# Two helices on a basic, greasy surface: a minibinder for a GIY-YIG nuclease family protein

## The surface being covered

The target is a GIY-YIG nuclease family protein from Laceyella putida. The binder covers a surface with three kinds of ground. Target helices near the start of the chain offer Leu8, Leu9, Leu19, Leu20, Trp22 and Leu26. A loop from Gly83 to Pro86 leads into a helix carrying Ile88, Arg92 and Tyr95. Beyond these lie the basic residues Arg72, Lys75, Arg117 and Arg137.

Target sequence: MNDINAKLLSLPDEQKLELLNWSEQLRKKTKQGRYKRIDVVTFPTHISGVYTIINRVSGKQYIGQSTCINDRISKHRSLLSMGLHPSIQLQRDYYNLGPEAFDVVILEKVPDKKMLRQRENYWISAYKVTELYNTVRDHQRATRAHKRKQYDEQYIQGSLFDFIN

The binder is a 66-residue minibinder with two helices joined by an acidic linker. The first template is the starting design.

Starting design: QSPKEIFLELYEEAHKEARKEAEKEANEENDDDDDDDYDDQFEKELAKILRKKYKALYKQLKRLLQ

Computed backbone of the complex, before any changes:
């Protein structure tokens, strides 16, 4: 905290002004308090299931579930555009690369909403921690779900959760 | 280091702090809650805290420049 303040105070005036402009733009975006839909509709109907948001440049993914994927994706875009997304790493890459770098893909249609969390956990557990934007909590939840299914087959071949190391 | 990169560092610090606060509050509330909508509630709490922290960050930077 004190180190960052000293760094800020030592900046040339022109860089201080650019920082203030960036901070003001972020504050204005979050202060509006109203989500505007980003102009994206990729699915023809309401679909219940598991989806992924893929960074086309890195291949990194954010896996989620919803009873209505279209609405959930709209919320992700709104949060990302306002700087309010819960995944720090996804938010950072969104700022750096822009919305055009990200695709949305349906991984699995899941009509029975009671199964949504279980299927989400399955898909999260299929990837290494370093391959996903998902939080540590998401990975821990998926790991707990696997332990409860003592009968389950092995994880995806050749893949184990890197966060265990 | 560019002004955008410095801003992102300040933003990430604020985000990490807000996340810890939101998790603490959400854990206290959701210990009694079986609702699968926990993620939505956490996101709402995080957004409230982030808005306050971004406003505070802007005021701090404004003082430095004025």
């Amino acid at each position: 905290m004190n180190d960052i303040n000293a760094k800020l105070l030592s900046l040339p005036d022109e860089q201080k002004l650019e920082l203030l402009n960036w901070s003001e733009q972020l504050r204005k975006k979050t202060k509006q308090g109203r989500y505007k839909r980003i102009d994206v509709v990729t699915f023809p109907t309401h679909i219940s299931g598991v989806y992924t948001i893929i960074n086309r440049v890195s291949g990194k993914q954010y896996i989620g579930q919803s009873t209505c994927i279209n609405d959930r994706i709209s919320k992700h875009r709104s949060l990302l555009s306002m700087g309010l997304h819960p995944s720090i790493q996804l938010q950072r890459d969104y700022y750096n690369l822009g919305p055009e770098a990200f695709d949305v893909v349906i991984l699995e249609k899941v009509p029975d909403k009671k199964m949504l969390r279980q299927r989400e956990n399955y898909w999260i557990s299929a990837y290494k921690v370093t391959e996903l934007y998902n939080t540590v909590r998401d990975h821990q939840r998926a790991t707990r779900a696997h332990k409860r299914k003592q009968y389950d087959e092995q994880y995806i071949q050749g893949s184990l959760f890197d966060f265990i190391n | 280091q560019s002004p955008k990169e410095i801003f992102l560092e300040l933003y990430e610090e604020a985000h990490k702090e807000a996340r810890k606060e939101a998790e603490k509050e959400a854990n206290e509330e959701n210990d009694d809650d079986d609702d699968d909508d926990y993620d939505d509630q956490f996101e709402k709490e995080l957004a409230k805290i982030l808005r306050k922290k971004y406003k505070a960050l802007y005021k701090q930077l404004k003082r430095l420049l004025q």

Every structure here is a model, and every effect on binding comes from a computed interface score, not from an experiment. Each mutant is compared with the current template, and takes its place only if it is predicted to bind better.

## The first helix and its neighbor at the end of the second

What happens when E9D + H15Q, both in the first helix, are combined with K62H near the end of the second?

Result: predicted affinity increases, and all three replacements enter the template. Glu9 pairs with target Lys7, whereas Asp9 forms a salt bridge with target Arg92. His15 hydrogen-bonds to the backbone of target His85 and packs on Pro86 and Ile88; Gln15 keeps only Ile88. Lys62 has slight contact with target Leu20, and His62 packs against it. The gain belongs to the trio, since no mutant separates them.

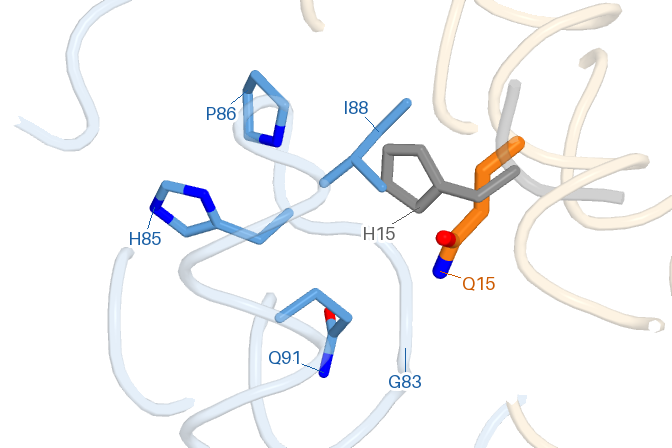
Close-up of H15Q, with the old side chain gray, the new one orange, and target residues Gly83, His85, Pro86, Ile88 and Gln91 blue. Throughout, dashed lines are the polar contacts of just the one model drawn; the description keeps to bonds found in a majority of the models.

Can the start of the first helix take K4R + F7V + L8V?

Result: predicted affinity falls steeply, so the template stands. In it, Lys4 packs on target Trp22 and hydrogen-bonds to the backbone of Tyr95, Phe7 packs on Trp22, Ser23 and Leu26, and Leu8 packs on Arg92 and Tyr95. The mutant has no dependable modelled placement, so its own contacts cannot be read. Two smaller side chains probably fill this greasy area less well, but the three effects cannot be separated.

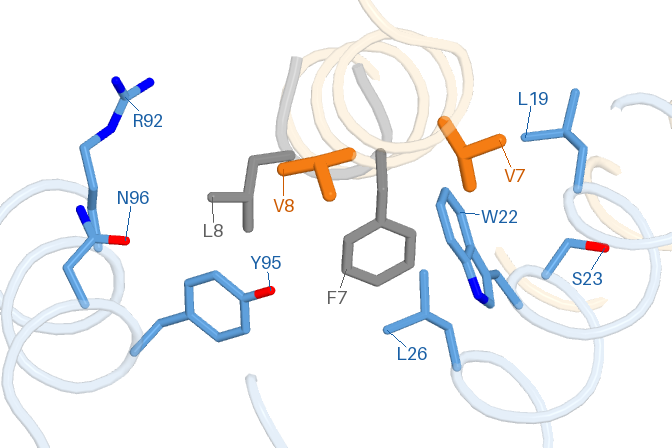
Close-up of F7V and L8V beside target residues Leu19, Trp22, Ser23, Leu26, Arg92, Tyr95 and Asn96.

## The acidic side and the linker end

What does E43F, in the second helix, do beside target Arg72 and Lys75?

Result: predicted affinity drops sharply, and Glu43 stays. Glu43 forms salt bridges with both basic residues and packs on target Leu79 and Pro86. The model does not settle on a position for the mutant. A likely reason is that Phe cannot supply the negative charge those two residues face.

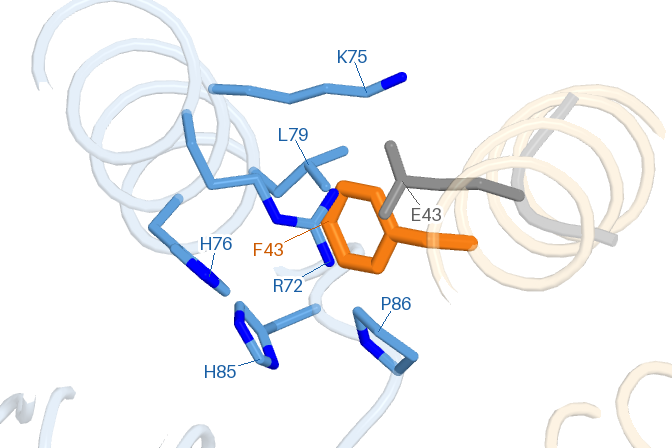
Close-up of E43F beside target residues Arg72, Lys75, His76, Leu79, His85 and Pro86.

What does N27D change at the end of the first helix, near the linker?

Result: predicted affinity rises sharply, and Asp27 joins the template. Asn27 only grazes target Arg137, and Asp27 makes no steady contact with the target at all. Elsewhere, Pro3 gains target Leu19, while Lys4 shifts its backbone hydrogen bond from Tyr95 to Asn96. Ile6 loses Leu19, and Tyr11 loses a hydrogen bond to Ser23. These contacts do not explain so large a gain; an added negative charge near a basic surface is only a tentative reason.

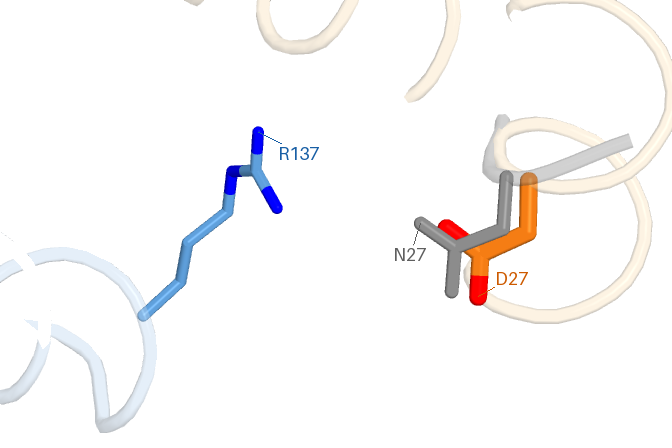
Close-up of N27D beside target residue Arg137.

How does the template respond to E12N in the first helix together with D35L at the start of the second?

Result: there is a steep fall in predicted affinity, and neither replacement is kept. Glu12 packs on target Ile88 and forms a salt bridge with Arg92, while Asp35 forms one with Arg137. The mutant lacks a trustworthy pose. Both replacements remove a negative charge that faces an arginine, which may be the cause, though the share of each is unknown.

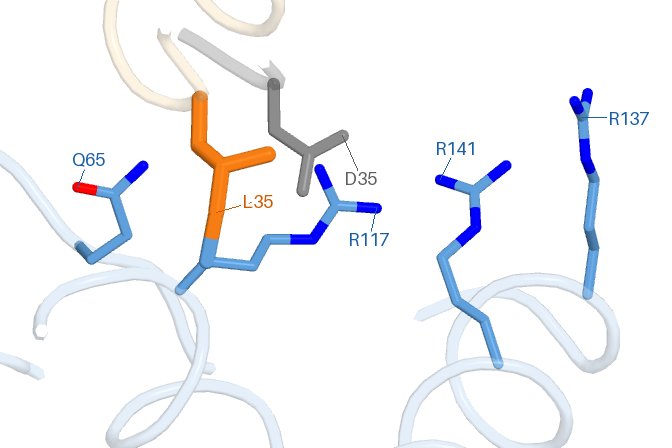
Close-up of D35L beside target residues Gln65, Arg117, Arg137 and Arg141.

Does D36L, one residue along, suit target Arg117?

Result: predicted affinity decreases greatly, and Asp36 remains. Asp36 forms a salt bridge with Arg117; Leu36 still packs on that arginine but cannot pair with its charge, the probable reason for the loss. Glu43 gains a salt bridge with target Lys75, and Leu64 loses its packing on Asn5.

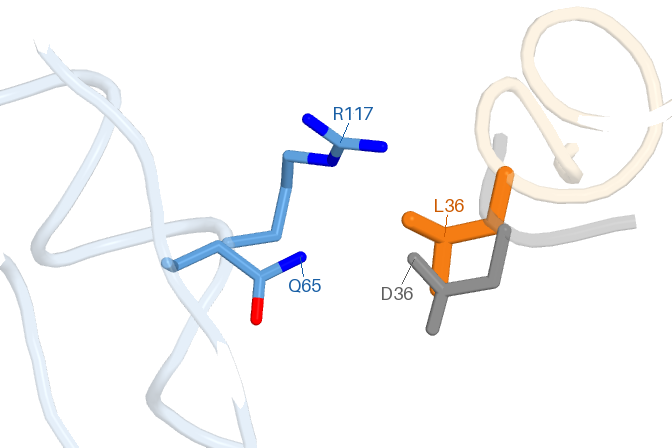
Close-up of D36L beside target residues Gln65 and Arg117.

What if D36E + Y38E + L61N are made at once along the second helix?

Result: predicted affinity falls far below the template's, which is unchanged. Asp36 pairs with target Arg117, Tyr38 packs on Arg137, and Leu61 packs on target Leu8. The new arrangement is not modelled reliably. D36E keeps the negative charge, whereas L61N puts a polar group where a greasy one met a leucine. That is a plausible weakness, but the blame cannot be assigned.

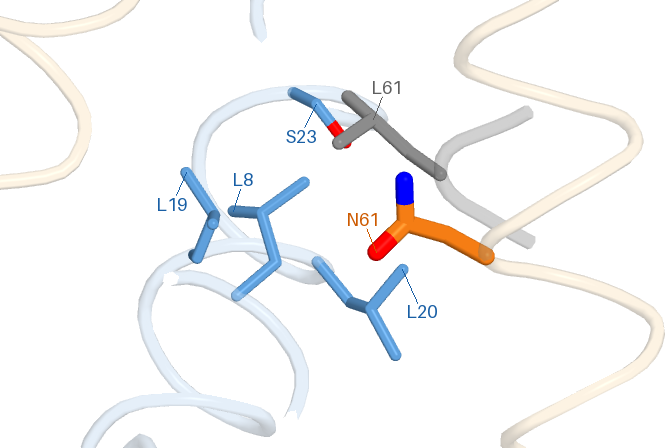
Close-up of L61N, laid onto the earlier design's pose, beside target residues Leu8, Leu19, Leu20 and Ser23.

## The loop from Gly83 to Pro86

How does L46Y, midway along the second helix, meet this loop?

Result: predicted affinity rises, and Tyr46 enters the template. Leu46 packs on target Pro86 alone; Tyr46 packs on Leu84, His85 and Pro86. The larger aromatic side chain probably covers more of the loop. Tyr11 also gains a hydrogen bond to the backbone of target Gly83, while Lys4 loses its contacts with Asn96.

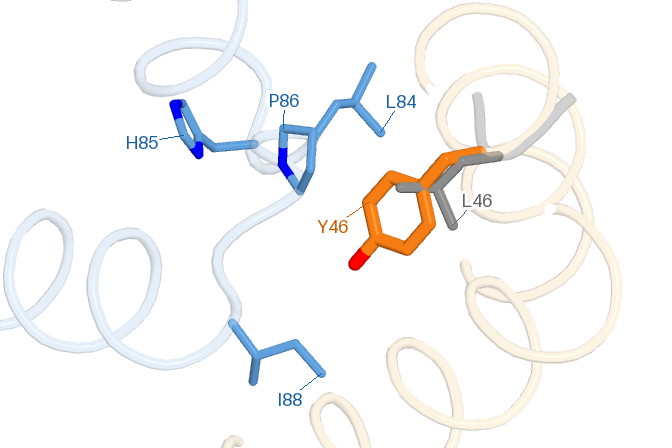
Close-up of L46Y beside target residues Leu84, His85, Pro86 and Ile88.

Can a small polar side chain do the same job, as in Y46N?

Result: it brings a steep decrease in predicted affinity, so Tyr46 stays. Asn46 keeps Pro86 but loses Leu84 and His85, which fits its smaller size and greater polarity. Asp35 also loses its salt bridge with target Arg137, although Tyr38 gains a hydrogen bond to that residue.

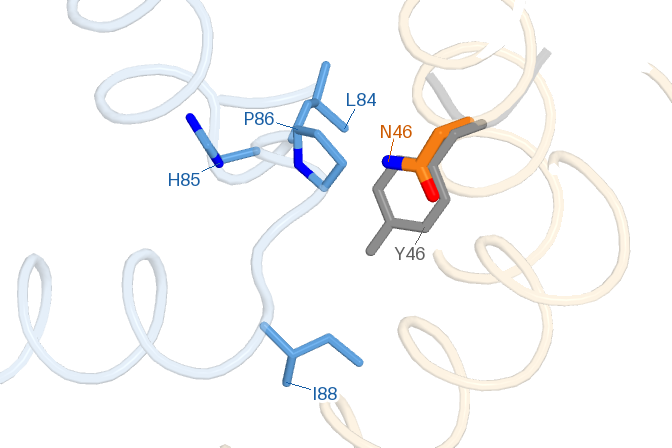
Close-up of Y46N beside target residues Leu84, His85, Pro86 and Ile88.

## The middle of both helices

What follows from R19Q in the first helix plus Y54S in the second?

Result: predicted affinity increases, and both replacements are carried forward. Yet contacts are lost. Arg19 gives up a hydrogen bond to the backbone of target Pro86, and Gln19 has only slight contact there. Tyr54 hydrogen-bonds to the backbone of target Ser23 and Arg27 and packs on Leu26 and Arg27; Ser54 merely grazes this area. His62 loses a hydrogen bond to Ser23 as well. The contacts do not explain the gain, and neither replacement can claim it alone.

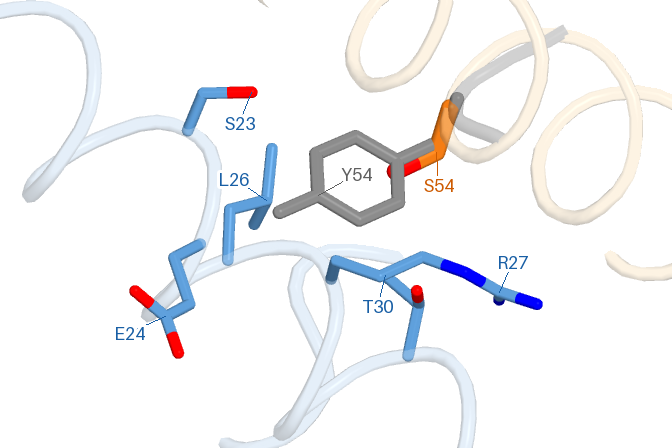
Close-up of Y54S beside target residues Ser23, Glu24, Leu26, Arg27 and Thr30.

Does K55R, next door on the second helix, matter?

Result: predicted affinity is essentially unchanged, and Lys55 is retained. Lys55 packs on target Arg27 despite their like charges, while Arg55 makes no steady contact. Both side chains are positive, so there is probably little attraction here to lose.

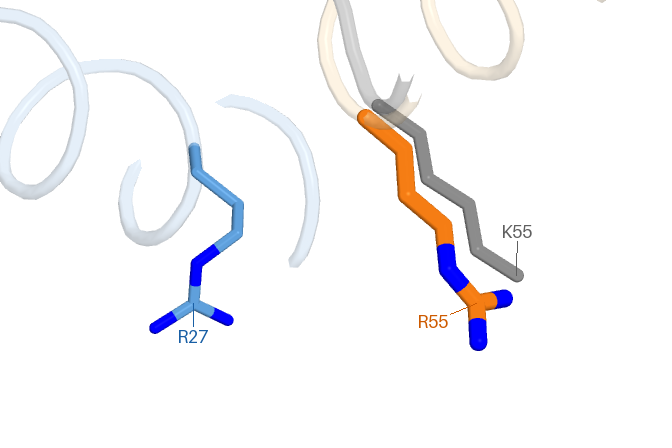
Close-up of K55R beside target residue Arg27.

## Where the helix ends meet the target's leucines

What do K4M + L8R in the first helix and L64T in the second do together?

Result: predicted affinity falls, and the template is kept. Met4 still packs on target Trp22. Arg8 holds Tyr95 and adds a hydrogen bond to Asn96, but no longer packs on Arg92, and neighboring Asp9 loses its salt bridge with that arginine. Thr64 keeps target Leu8 and Leu9 but not Asn5. A positive charge near Arg92 is a possible cause, though the mutant does not isolate it.

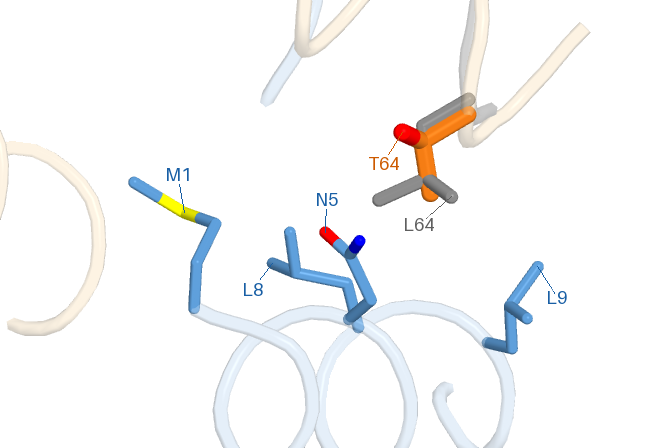
Close-up of L64T beside target residues Met1, Asn5, Leu8 and Leu9.

How does the template tolerate two subtle changes, F7L + Y46F?

Result: predicted affinity plunges, and both original residues stay. Phe7 packs on target Trp22, Ser23 and Leu26, and Tyr46 packs on Leu84, His85 and Pro86. No dependable pose shows what replaces these contacts. Leu7 gives up an aromatic ring and Phe46 a hydroxyl group, but which loss matters more is unknown.

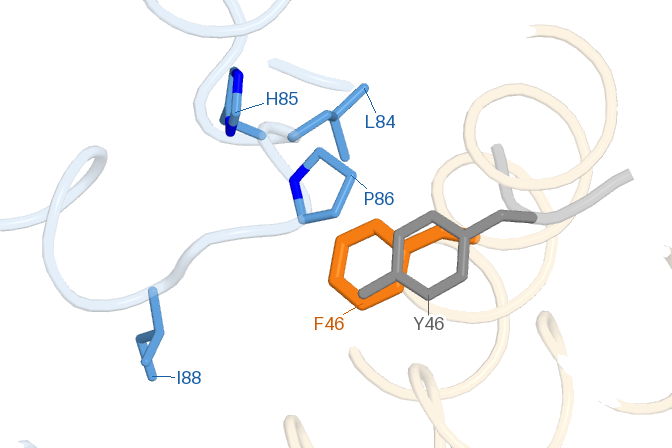
Close-up of Y46F beside target residues Leu84, His85, Pro86 and Ile88.

What is the effect of E5R in the first helix with H62Y in the second?

Result: predicted affinity holds steady, so neither is adopted. Glu5 has slight contact with target Arg92, and Arg5 sets a like charge close to it. His62 packs on target Leu20, which Tyr62 only grazes. Lys4 gains a hydrogen bond to the backbone of Tyr95. Whether these changes offset one another is unclear.

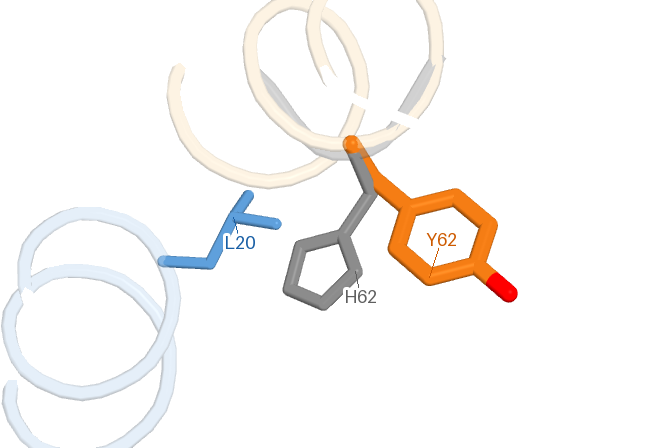
Close-up of H62Y beside target residue Leu20.

How much does the length of residue 8 count, tested by L8V alone?

Result: predicted affinity decreases, and Leu8 stays. Leu8 packs on target Arg92 and Tyr95, whereas Val8 has only slight contact with Arg92. The shorter side chain probably reaches less of this surface. Asp9 also loses its salt bridge with Arg92, and Ala47 loses its packing on target Leu84.

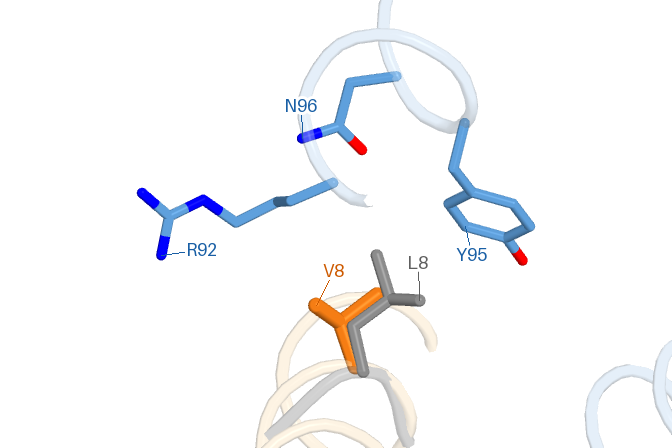
Close-up of L8V beside target residues Arg92, Tyr95 and Asn96.

Can I6V + Q19H in the first helix be joined to L64F in the second?

Result: predicted affinity barely moves, and the template is not replaced. Val6 keeps target Leu11 but loses Leu19. His19 gains a hydrogen bond to the backbone of Pro86 and packs on Ile88. Phe64 keeps target Leu8 and Leu9 but loses Asn5. Gains and losses may balance, but the mutant cannot show how.

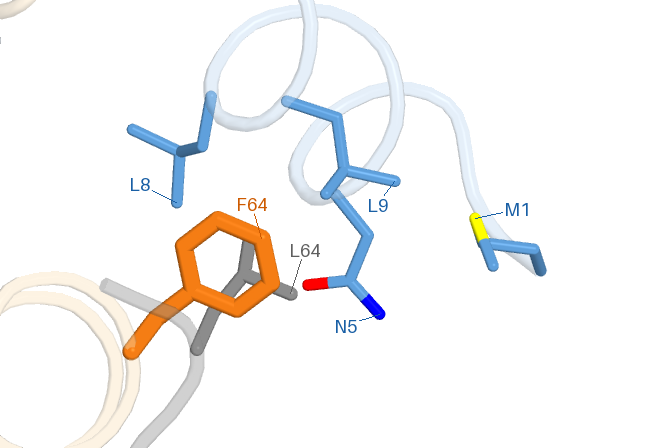
Close-up of L64F beside target residues Met1, Asn5, Leu8 and Leu9.

Is the proline needed at the start of the first helix, or will P3A do?

Result: predicted affinity stays about level, and Pro3 remains. Pro3 packs on target Gln15, Glu18 and Leu19; Ala3 keeps the last two. The backbone of Gln1 gains a hydrogen bond to Gln15, while His62 loses Leu20. Most of the local packing survives, consistent with the small effect.

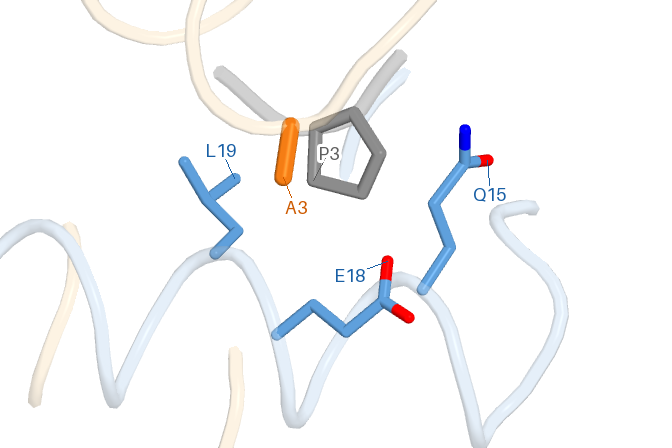
Close-up of P3A beside target residues Gln15, Glu18 and Leu19.

What does the change of shape in L61I do on the second helix?

Result: there is no clear change in predicted affinity, and Leu61 is kept. Leu61 only grazes target Leu8, Leu19, Leu20 and Ser23, while Ile61 packs on Leu8 and Ser23. The two side chains are similar in size and equally greasy, which probably explains the tie. Small gains at Lys4 and Gln60 accompany losses at Pro3, Tyr11 and Tyr58.

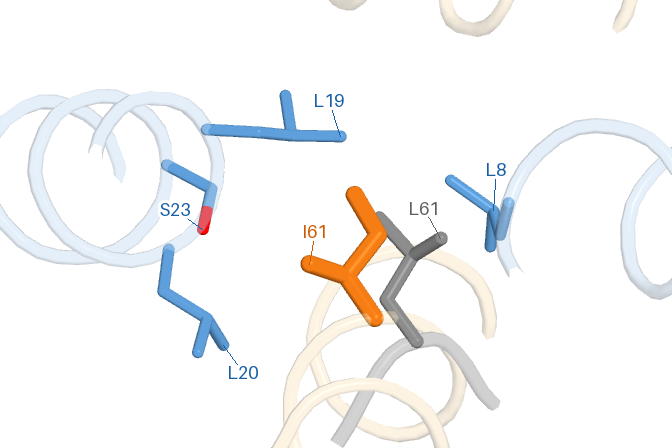
Close-up of L61I beside target residues Leu8, Leu19, Leu20 and Ser23.

How does the first helix fare with L8A + Y11E?

Result: predicted affinity falls steeply, and the template holds. Leu8 packs on target Arg92 and Tyr95; Tyr11 packs on Leu26 and hydrogen-bonds to the backbone of Gly83. The mutant's pose is not reliable enough to read. Ala8 is smaller and Glu11 brings a charge near a leucine, so either could contribute.

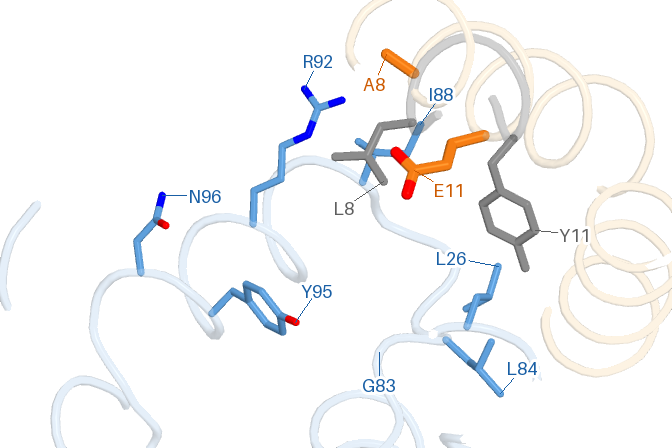
Close-up of Y11E and L8A beside target residues Leu26, Gly83, Leu84, Ile88, Arg92, Tyr95 and Asn96.

## The whole interface

The best design overall carries E9D + H15Q + R19Q + N27D + L46Y + Y54S + K62H. Its predicted affinity is far higher than the starting design's, and its modelled interface is confident.

Final design: QSPKEIFLDLYEEAQKEAQKEAEKEADEENDDDDDDDYDDQFEKEYAKILRKKSKALYKQLHRLLQ

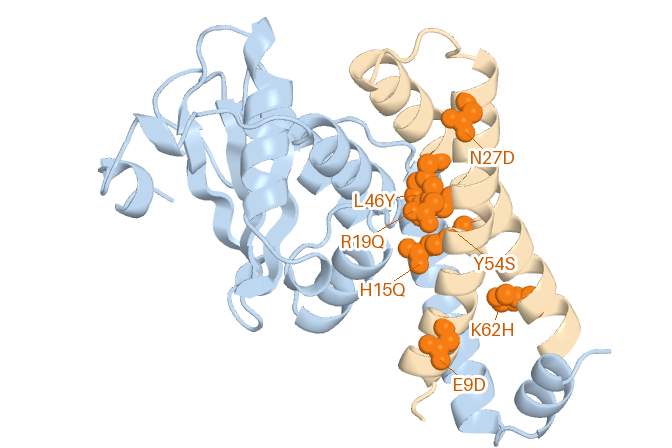
The whole final complex, with the target pale blue, the binder pale orange, and the side chains that differ from the start shown as orange spheres.

## What this target wants from a binder

The predictions favor a greasy first helix. Leu8 is the best supported choice there, because L8V alone lowers predicted affinity. Phe7 and Tyr11 look valuable too, but they were replaced only in company. At position 46, facing the target's loop, the predictions favor a broad aromatic: Tyr does better than Leu and far better than Asn, while Phe was tried only alongside F7L.

On the basic side, they favor negative charge. Asp36 facing Arg117 and Glu43 facing Arg72 are each supported by a single replacement. Glu12 and Asp35 fit the same pattern, but were lost together. Asp27 is strongly favored, though its contacts do not say why.

Positions 3, 55 and 61 tolerate the similar side chains tried singly. Positions 19 and 54 show that shedding contacts can accompany a predicted gain.

What the predictions advise against is putting greasy side chains in place of the acids at 36 and 43, trimming Leu8, or placing a small polar residue at 46. Replacements tested only in groups deserve a test of their own before anyone leans on them.